A phenylalanine, its ring carried on a helix near a glutamine, a threonine and a leucine, is the most distinctive residue of this site on PTS sugar transporter subunit IIB from the Terrabacteria group. The binder is a 64-residue minibinder.

Target sequence: MIKMTRIDYRLLHGQVAFAWTKNLSANAILIANDNVVNDSFRKQTLNLAKPNDTKLIFKSIDDSIAAIKSGVTDKYNVFIVVENVHDAYRLAKGTPEINKINLGLSAKRDDSKNIAKAVYVTDEEIKELTELENSGIEILVKQAPNDANIEFRSLV

Starting binder sequence: NKYDGFSKEQKAILIAAIDEAIKDYQQLYDAVKAQPADSLEKREYLRKIRIKIRKLRKLKRLVQ

Folding the sequences together gives this model.
Amino acid sequence: MIKMTRIDYRLLHGQVAFAWTKNLSANAILIANDNVVNDSFRKQTLNLAKPNDTKLIFKSIDDSIAAIKSGVTDKYNVFIVVENVHDAYRLAKGTPEINKINLGLSAKRDDSKNIAKAVYVTDEEIKELTELENSGIEILVKQAPNDANIEFRSLV
Amino acid sequence: NKYDGFSKEQKAILIAAIDEAIKDYQQLYDAVKAQPADSLEKREYLRKIRIKIRKLRKLKRLVQ
């Protein structure tokens, strides 16, 4: 079952990995990213953040969609992490099983605006997130599982 | 060991990443320990964090 899809430009780091896998009862972490799949050294550095009892999987966005559609992920409690809003949008549009998104960390860029602590989004990203929310996907803006639930809609 | 094939620059990058991971896990450990409740769940969580830190320190020594 897909428990959560988190947007985090650092992908995986220790505090986030442990806190979120515990909160979600996740036994698998899927890093869905088109660049990491071909970067063995970056895979090694990301693996440093993995909780000991958890499986860490790397797939492209398209391969992630295919794996979920095939049902091979159904036997796991999966925590998905993507680097940015657009990758979350691509993943969610191809994957009806994704109904919860956490906008956790997004980097400041030109043309971005700060909507919450450490969360910056562009107008295009707001359009993508709004489209997903209108389709029935819950989007929560928070860094840690125990933080207050703030719906994306309330911040834009 | 399997890290002997890495360049000096690659080893430095990996060591820095290990140090960052240790720091993150230590901060998590300290935050959980500071919570006032004491329970079997809390103690198990702290133990799992400590085991991860030990494995990271061992890995750092292998890379060096």

Nothing here is measured at the bench: both the structures and the changes in binding are computed predictions. Each variant adds one mutation to the incumbent, the best design up to that point, and is compared with it. The first incumbent is the starting design, which cannot be placed on the target with confidence.

E41K, in the binder's second helix, leaves computed binding about the same. The mutation reverses a charge, but neither the glutamate nor the lysine version is reliably positioned on the target, so no contact can be assigned to either. The starting design remains the incumbent.

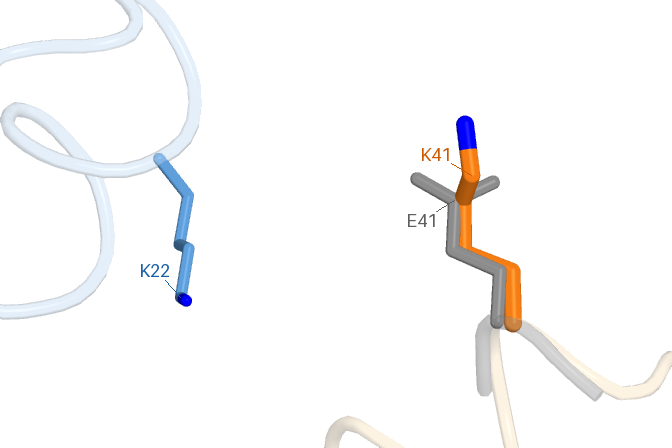
Binder mutation E41K with target K22, showing the old side chain in gray, the new one in orange and the target residue in blue. The close-ups each come from a single predicted structure, whose polar contacts are dashed; the text follows the consensus of the predictions, so the two can differ.

With L56G, also in the second helix, predicted affinity falls. The placement is uncertain before and after, so contacts do not explain the loss. Glycine removes a hydrophobic side chain and favors helices poorly, which may weaken the binder's own fold. L56 stays.

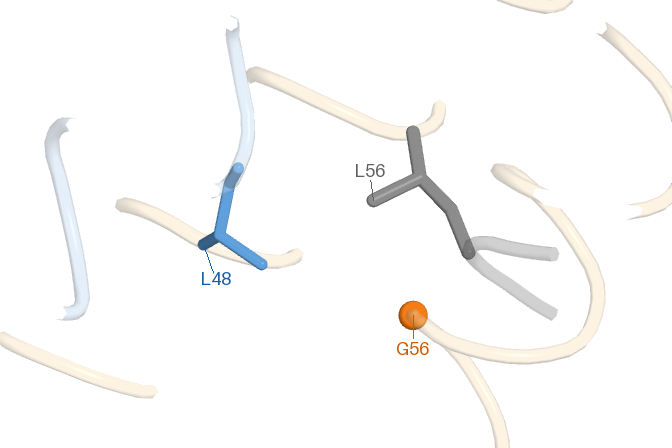
Binder mutation L56G, shown with target L48.

L28H, in the binder's first helix, makes no real difference to predicted affinity. An aliphatic side chain gives way to a more polar ring, and the binder still has no dependable position on the target. The leucine is retained.

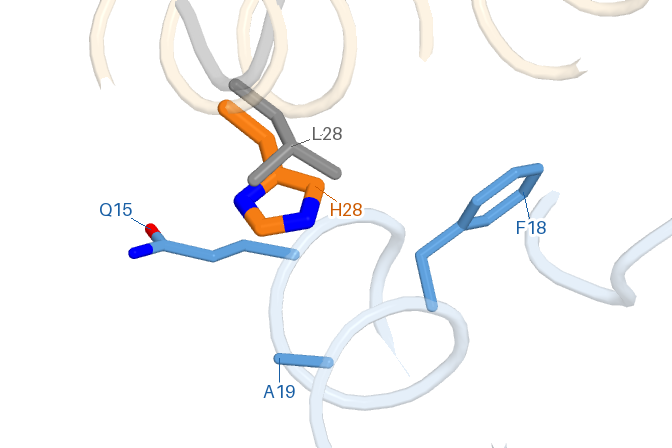
L28H on the binder, with target Q15, F18 and A19.

Computed binding holds level with Y25W. Tryptophan puts a broader ring on the first helix and gives up the tyrosine hydroxyl, but the complex is too uncertain with either residue to say what the ring touches. The incumbent is unchanged.

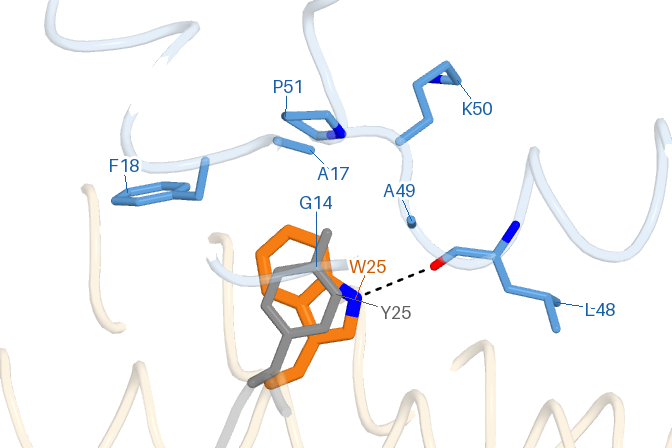
Binder mutation Y25W, with target residues including F18, L48 and K50.

Q27V leaves predicted affinity about where it is. This first-helix position trades an amide that can hydrogen bond for a short, branched hydrocarbon. Neither version docks convincingly, and the glutamine stays.

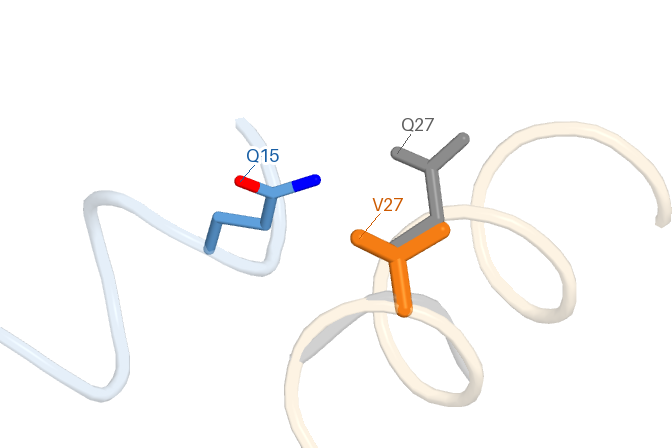
Q27V on the binder, drawn with target Q15.

F6Y, in the loop ahead of the binder's first helix, has no appreciable effect on computed binding. The ring gains a hydroxyl, but its partners on the target remain undefined, and the mutation is not carried forward.

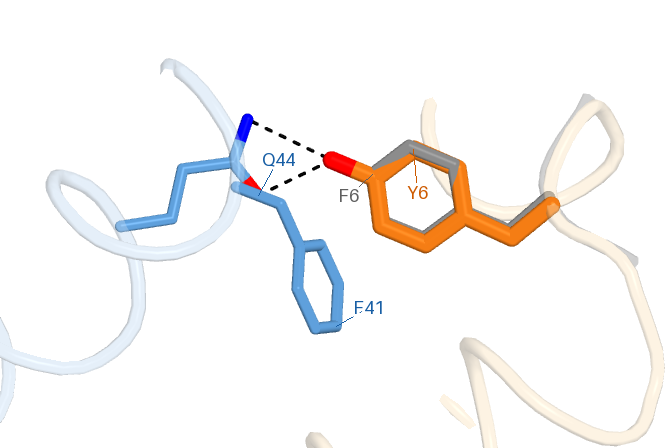
Binder mutation F6Y, with target F41 and Q44.

Predicted affinity is also steady with F6L, which keeps the loop position hydrophobic but removes its ring. A tie between two designs that lack a defined interface says little about what a bound design would need here. The incumbent keeps F6.

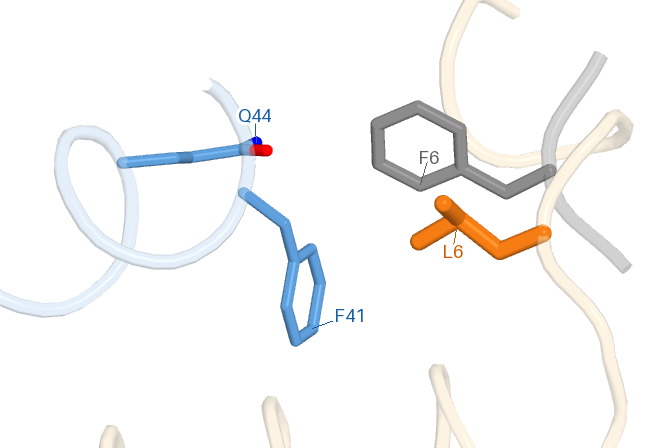
F6L on the binder, shown with target F41 and Q44.

I51M, in the second helix, moves computed binding neither up nor down. Methionine is more flexible than isoleucine and is also nonpolar. No trustworthy contacts emerge for either, and I51 is retained.

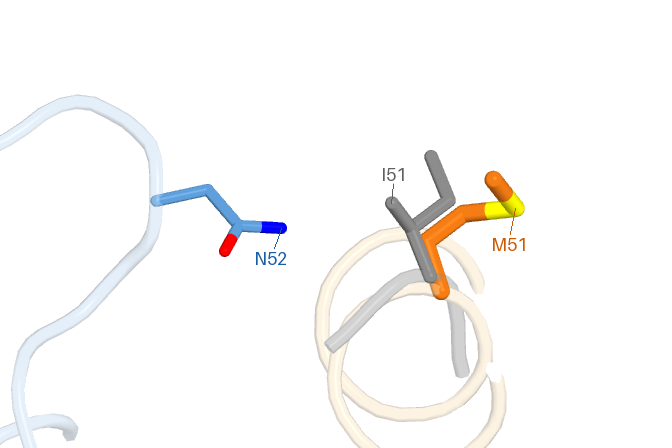
Binder mutation I51M, drawn with target N52.

With Y45E, predicted affinity is essentially unchanged. The tyrosine design has no reliable placement, whereas the new glutamate on the second helix lies against target K22 and forms a salt bridge with it. The opposite charges suit each other, yet a plausible ion pair does not by itself make a better design. Y45 stays.

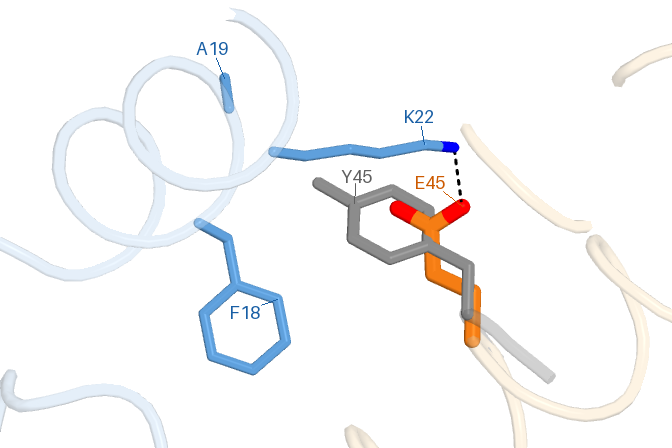
Y45E on the binder, with target F18, A19 and K22.

E20Q produces no clear shift in computed binding. It removes a negative charge from the first helix while nearly preserving the side chain's shape. How the binder sits is unresolved in both cases, and the glutamate is kept.

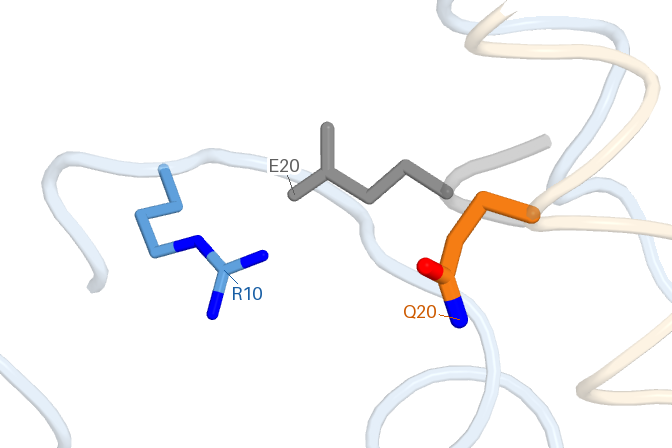
Binder mutation E20Q, shown with target R10.

Predicted affinity stays flat with I51T. Threonine is branched like isoleucine, but smaller and polar. Like methionine at this second-helix position, it leaves the docking uncertain, and the starting design is still the incumbent.

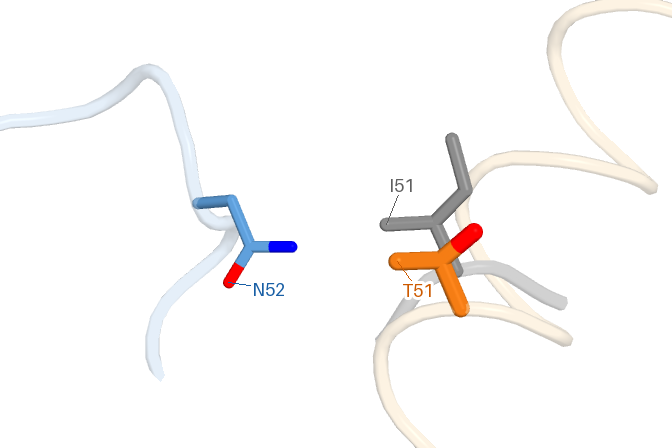
I51T on the binder, with target N52.

With L14F, in the first helix, computed binding goes up sharply. The leucine design has no settled position, while the phenylalanine nestles against target F41, Q44, T45 and L48. These residues line one face of a helix, offering an aromatic ring and a leucine with the carbon atoms of two polar side chains between them. A broad, flat ring probably covers this patch more fully than leucine can, anchoring the binder. The variant becomes the incumbent.

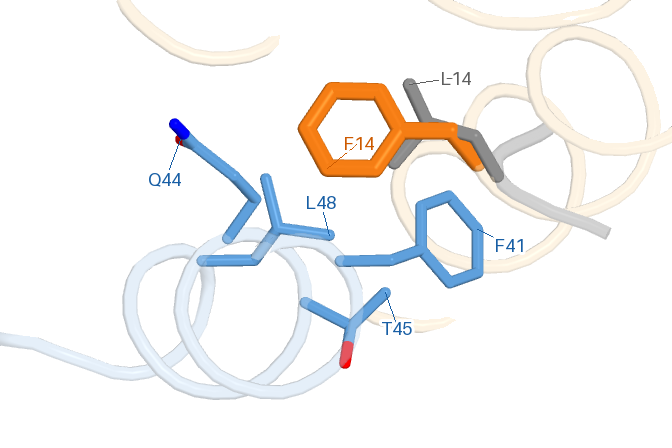
Binder mutation L14F, with target F41, Q44, T45 and L48.

F14S makes predicted affinity fall steeply. The ring that meets target F41, Q44, T45 and L48 is gone, and the binder's placement becomes uncertain again. Serine is small and polar, so this result, together with that for leucine, suggests that the patch needs a large hydrophobic surface. F14 is retained.

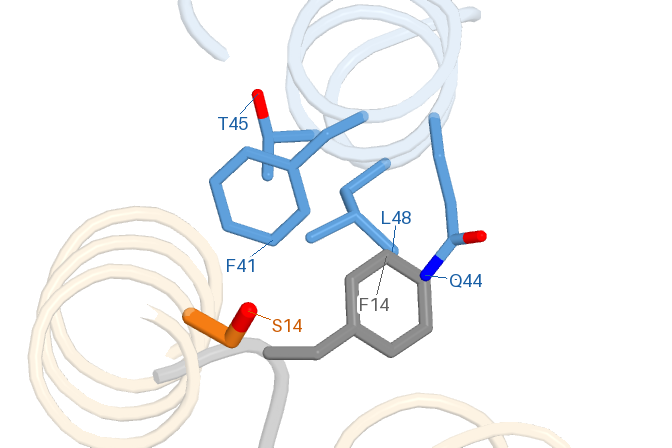
F14S on the binder, with target F41, Q44, T45 and L48.

Predicted affinity rises with D24T, further along the first helix. The aspartate makes a backbone hydrogen bond to target Q15; the threonine instead fits against target G14, Q15 and F18. Its methyl group and lack of charge may suit a spot beside a glycine and an aromatic ring, where a carboxylate would be costly to strip of water.

Other contacts shift too. Binder E20 comes into contact with target G14, and binder F6 loses touch with target Q44. Binder Y25 gains a hydrogen bond to target N52 while giving up its contact with G14 and its hydrogen bond to the backbone of A49. The benefit may therefore come partly from this wider adjustment. T24 joins F14 in the incumbent.

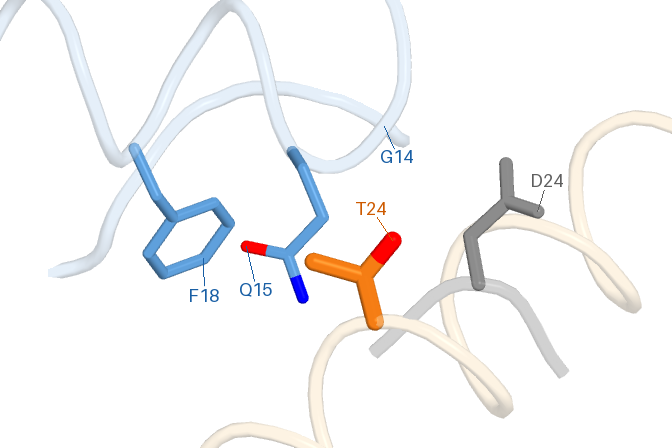
Binder mutation D24T, shown with target G14, Q15 and F18.

With F6Q, computed binding goes down a long way. Both the old and the new loop residue rest against target F41, so the loss is not explained by a missing partner. More likely the quality of the contact matters, with a polar amide substituting poorly for one hydrophobic ring against another. F6 stays.

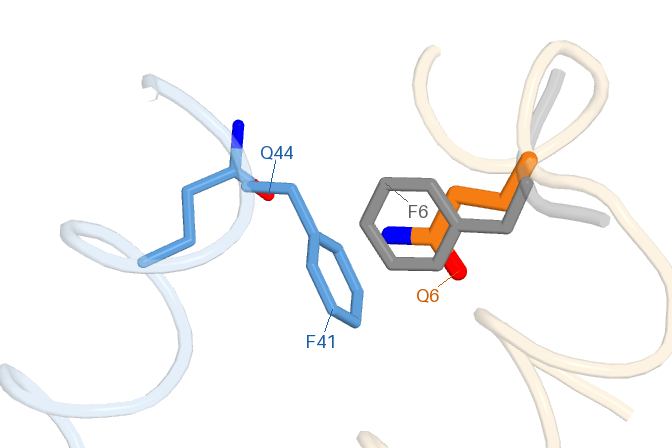
F6Q on the binder, drawn with target F41 and Q44.

Q27M leaves predicted affinity much as it is. The glutamine on the first helix hydrogen bonds to target Q15, and the methionine leans against the same residue without that bond. The two kinds of contact appear to be worth about the same here, and the incumbent keeps Q27.

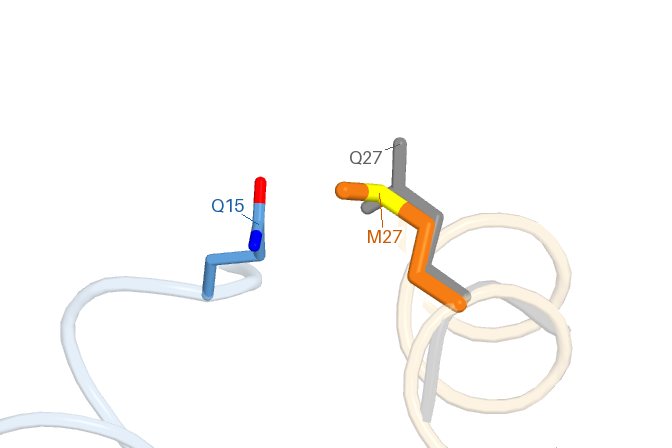
Binder mutation Q27M, with target Q15.

Predicted affinity falls heavily with F6H. Histidine touches target F41, as the phenylalanine does, but its ring is smaller and considerably more polar. Read alongside glutamine, this suggests that the loop needs hydrophobic surface and that aromatic character alone is not enough. The variant is set aside.

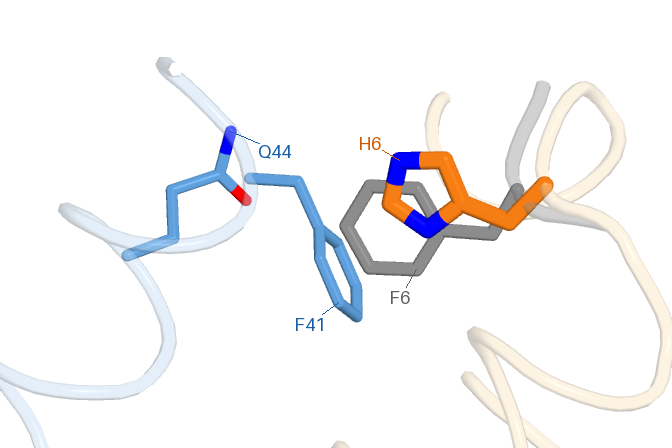
F6H on the binder, with target F41 and Q44.

Y25R, in the first helix, sends computed binding up. The tyrosine lies against target F18 and N52, and hydrogen bonds to N52 and the backbone of K50. Arginine gives up N52, stays against F18 and hydrogen bonds to the target backbone at both L48 and K50. Its long stem can plausibly cover the ring while its guanidinium group reaches carbonyls where the target helix ends, a favorable place for positive charge.

Elsewhere, binder A21 now touches target L48, and binder T24 gains a backbone hydrogen bond to target Q15, either of which may contribute. R25 is carried forward with F14 and T24.

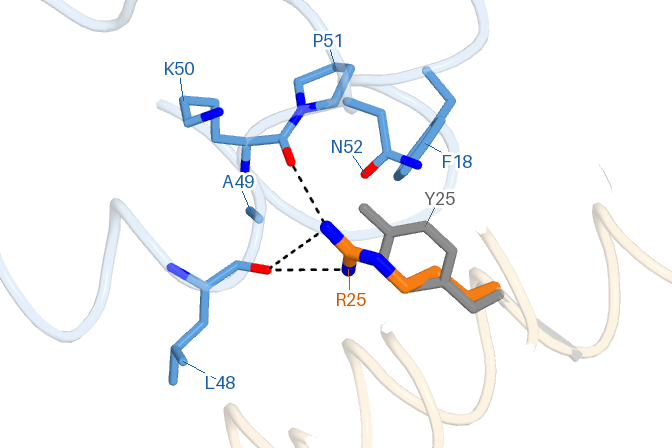
Binder mutation Y25R, with target residues including F18, L48, K50 and N52.

With F6W, computed binding is about level. Tryptophan takes over the phenylalanine's contact with target F41, while binder T24 loses its backbone hydrogen bond to target Q15. Tolerance of this large, mostly nonpolar ring fits the idea that the loop needs hydrophobic surface, though the extra size brings no advantage. The incumbent keeps F6.

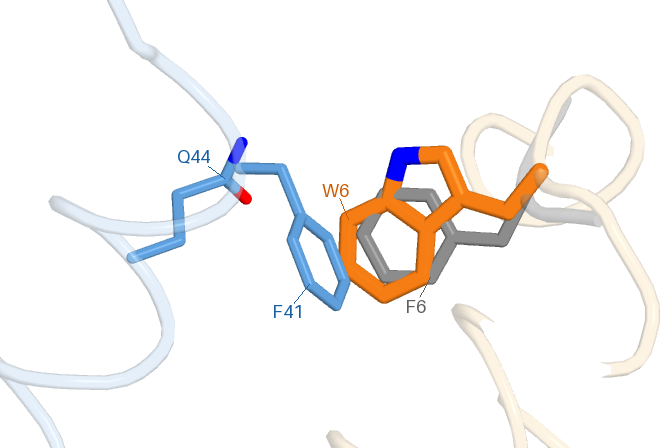
F6W on the binder, shown with target F41 and Q44.

The best design overall carries L14F, D24T and Y25R. Its predicted affinity is far above that of the starting design, and its interface is modelled with confidence.

Final binder sequence: NKYDGFSKEQKAIFIAAIDEAIKTRQQLYDAVKAQPADSLEKREYLRKIRIKIRKLRKLKRLVQ

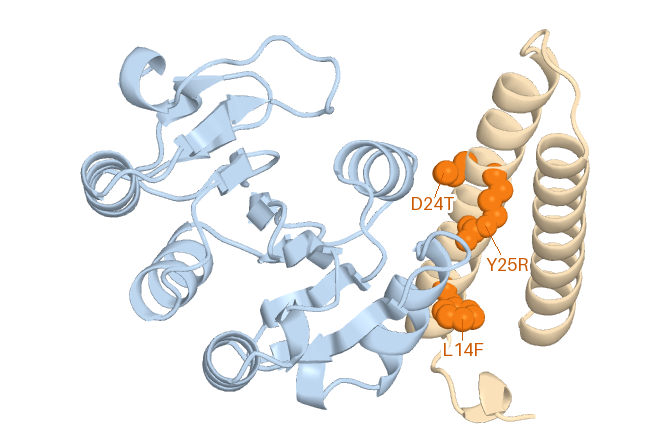
The whole final complex, with the target in pale blue, the binder in pale orange and the side chains that differ from the start as orange spheres.

The predictions favor a binder that lays its first helix and the preceding loop across two patches of this target. At the patch formed by target F41, Q44, T45 and L48, the key is phenylalanine at binder position 14, where leucine and serine both fare far worse. Binder position 6 needs a large hydrophobic side chain against target F41, and either phenylalanine or tryptophan serves; tyrosine and leucine are untested there once the interface is defined. Binder Q10 and I13 also touch target F41, and binder I18 and A21 touch target L48, although no variant tests these positions.

At the patch around target G14, Q15 and F18, the predictions prefer small, uncharged threonine to aspartate at binder position 24. At position 25 they prefer arginine to tyrosine, probably because it can lie along target F18 while donating hydrogen bonds to the backbone of L48 and K50. Binder position 27 accepts glutamine or methionine against target Q15. Binder E20 forms a salt bridge with target R10, and binder L28 meets target F18, but their importance is unknown because they are varied only in designs with uncertain placement.

The choices to avoid, according to the predictions, are a smaller side chain at binder position 14, polar residues such as glutamine or histidine at position 6, and glycine at position 56. An ion pair with target K22, outside this site, offers no computed gain in the starting design. The favored binder brings hydrophobic rings to target F41 and L48, a compact neutral side chain to G14 and F18, and a long hydrogen bond donor to the backbone at the end of the target helix.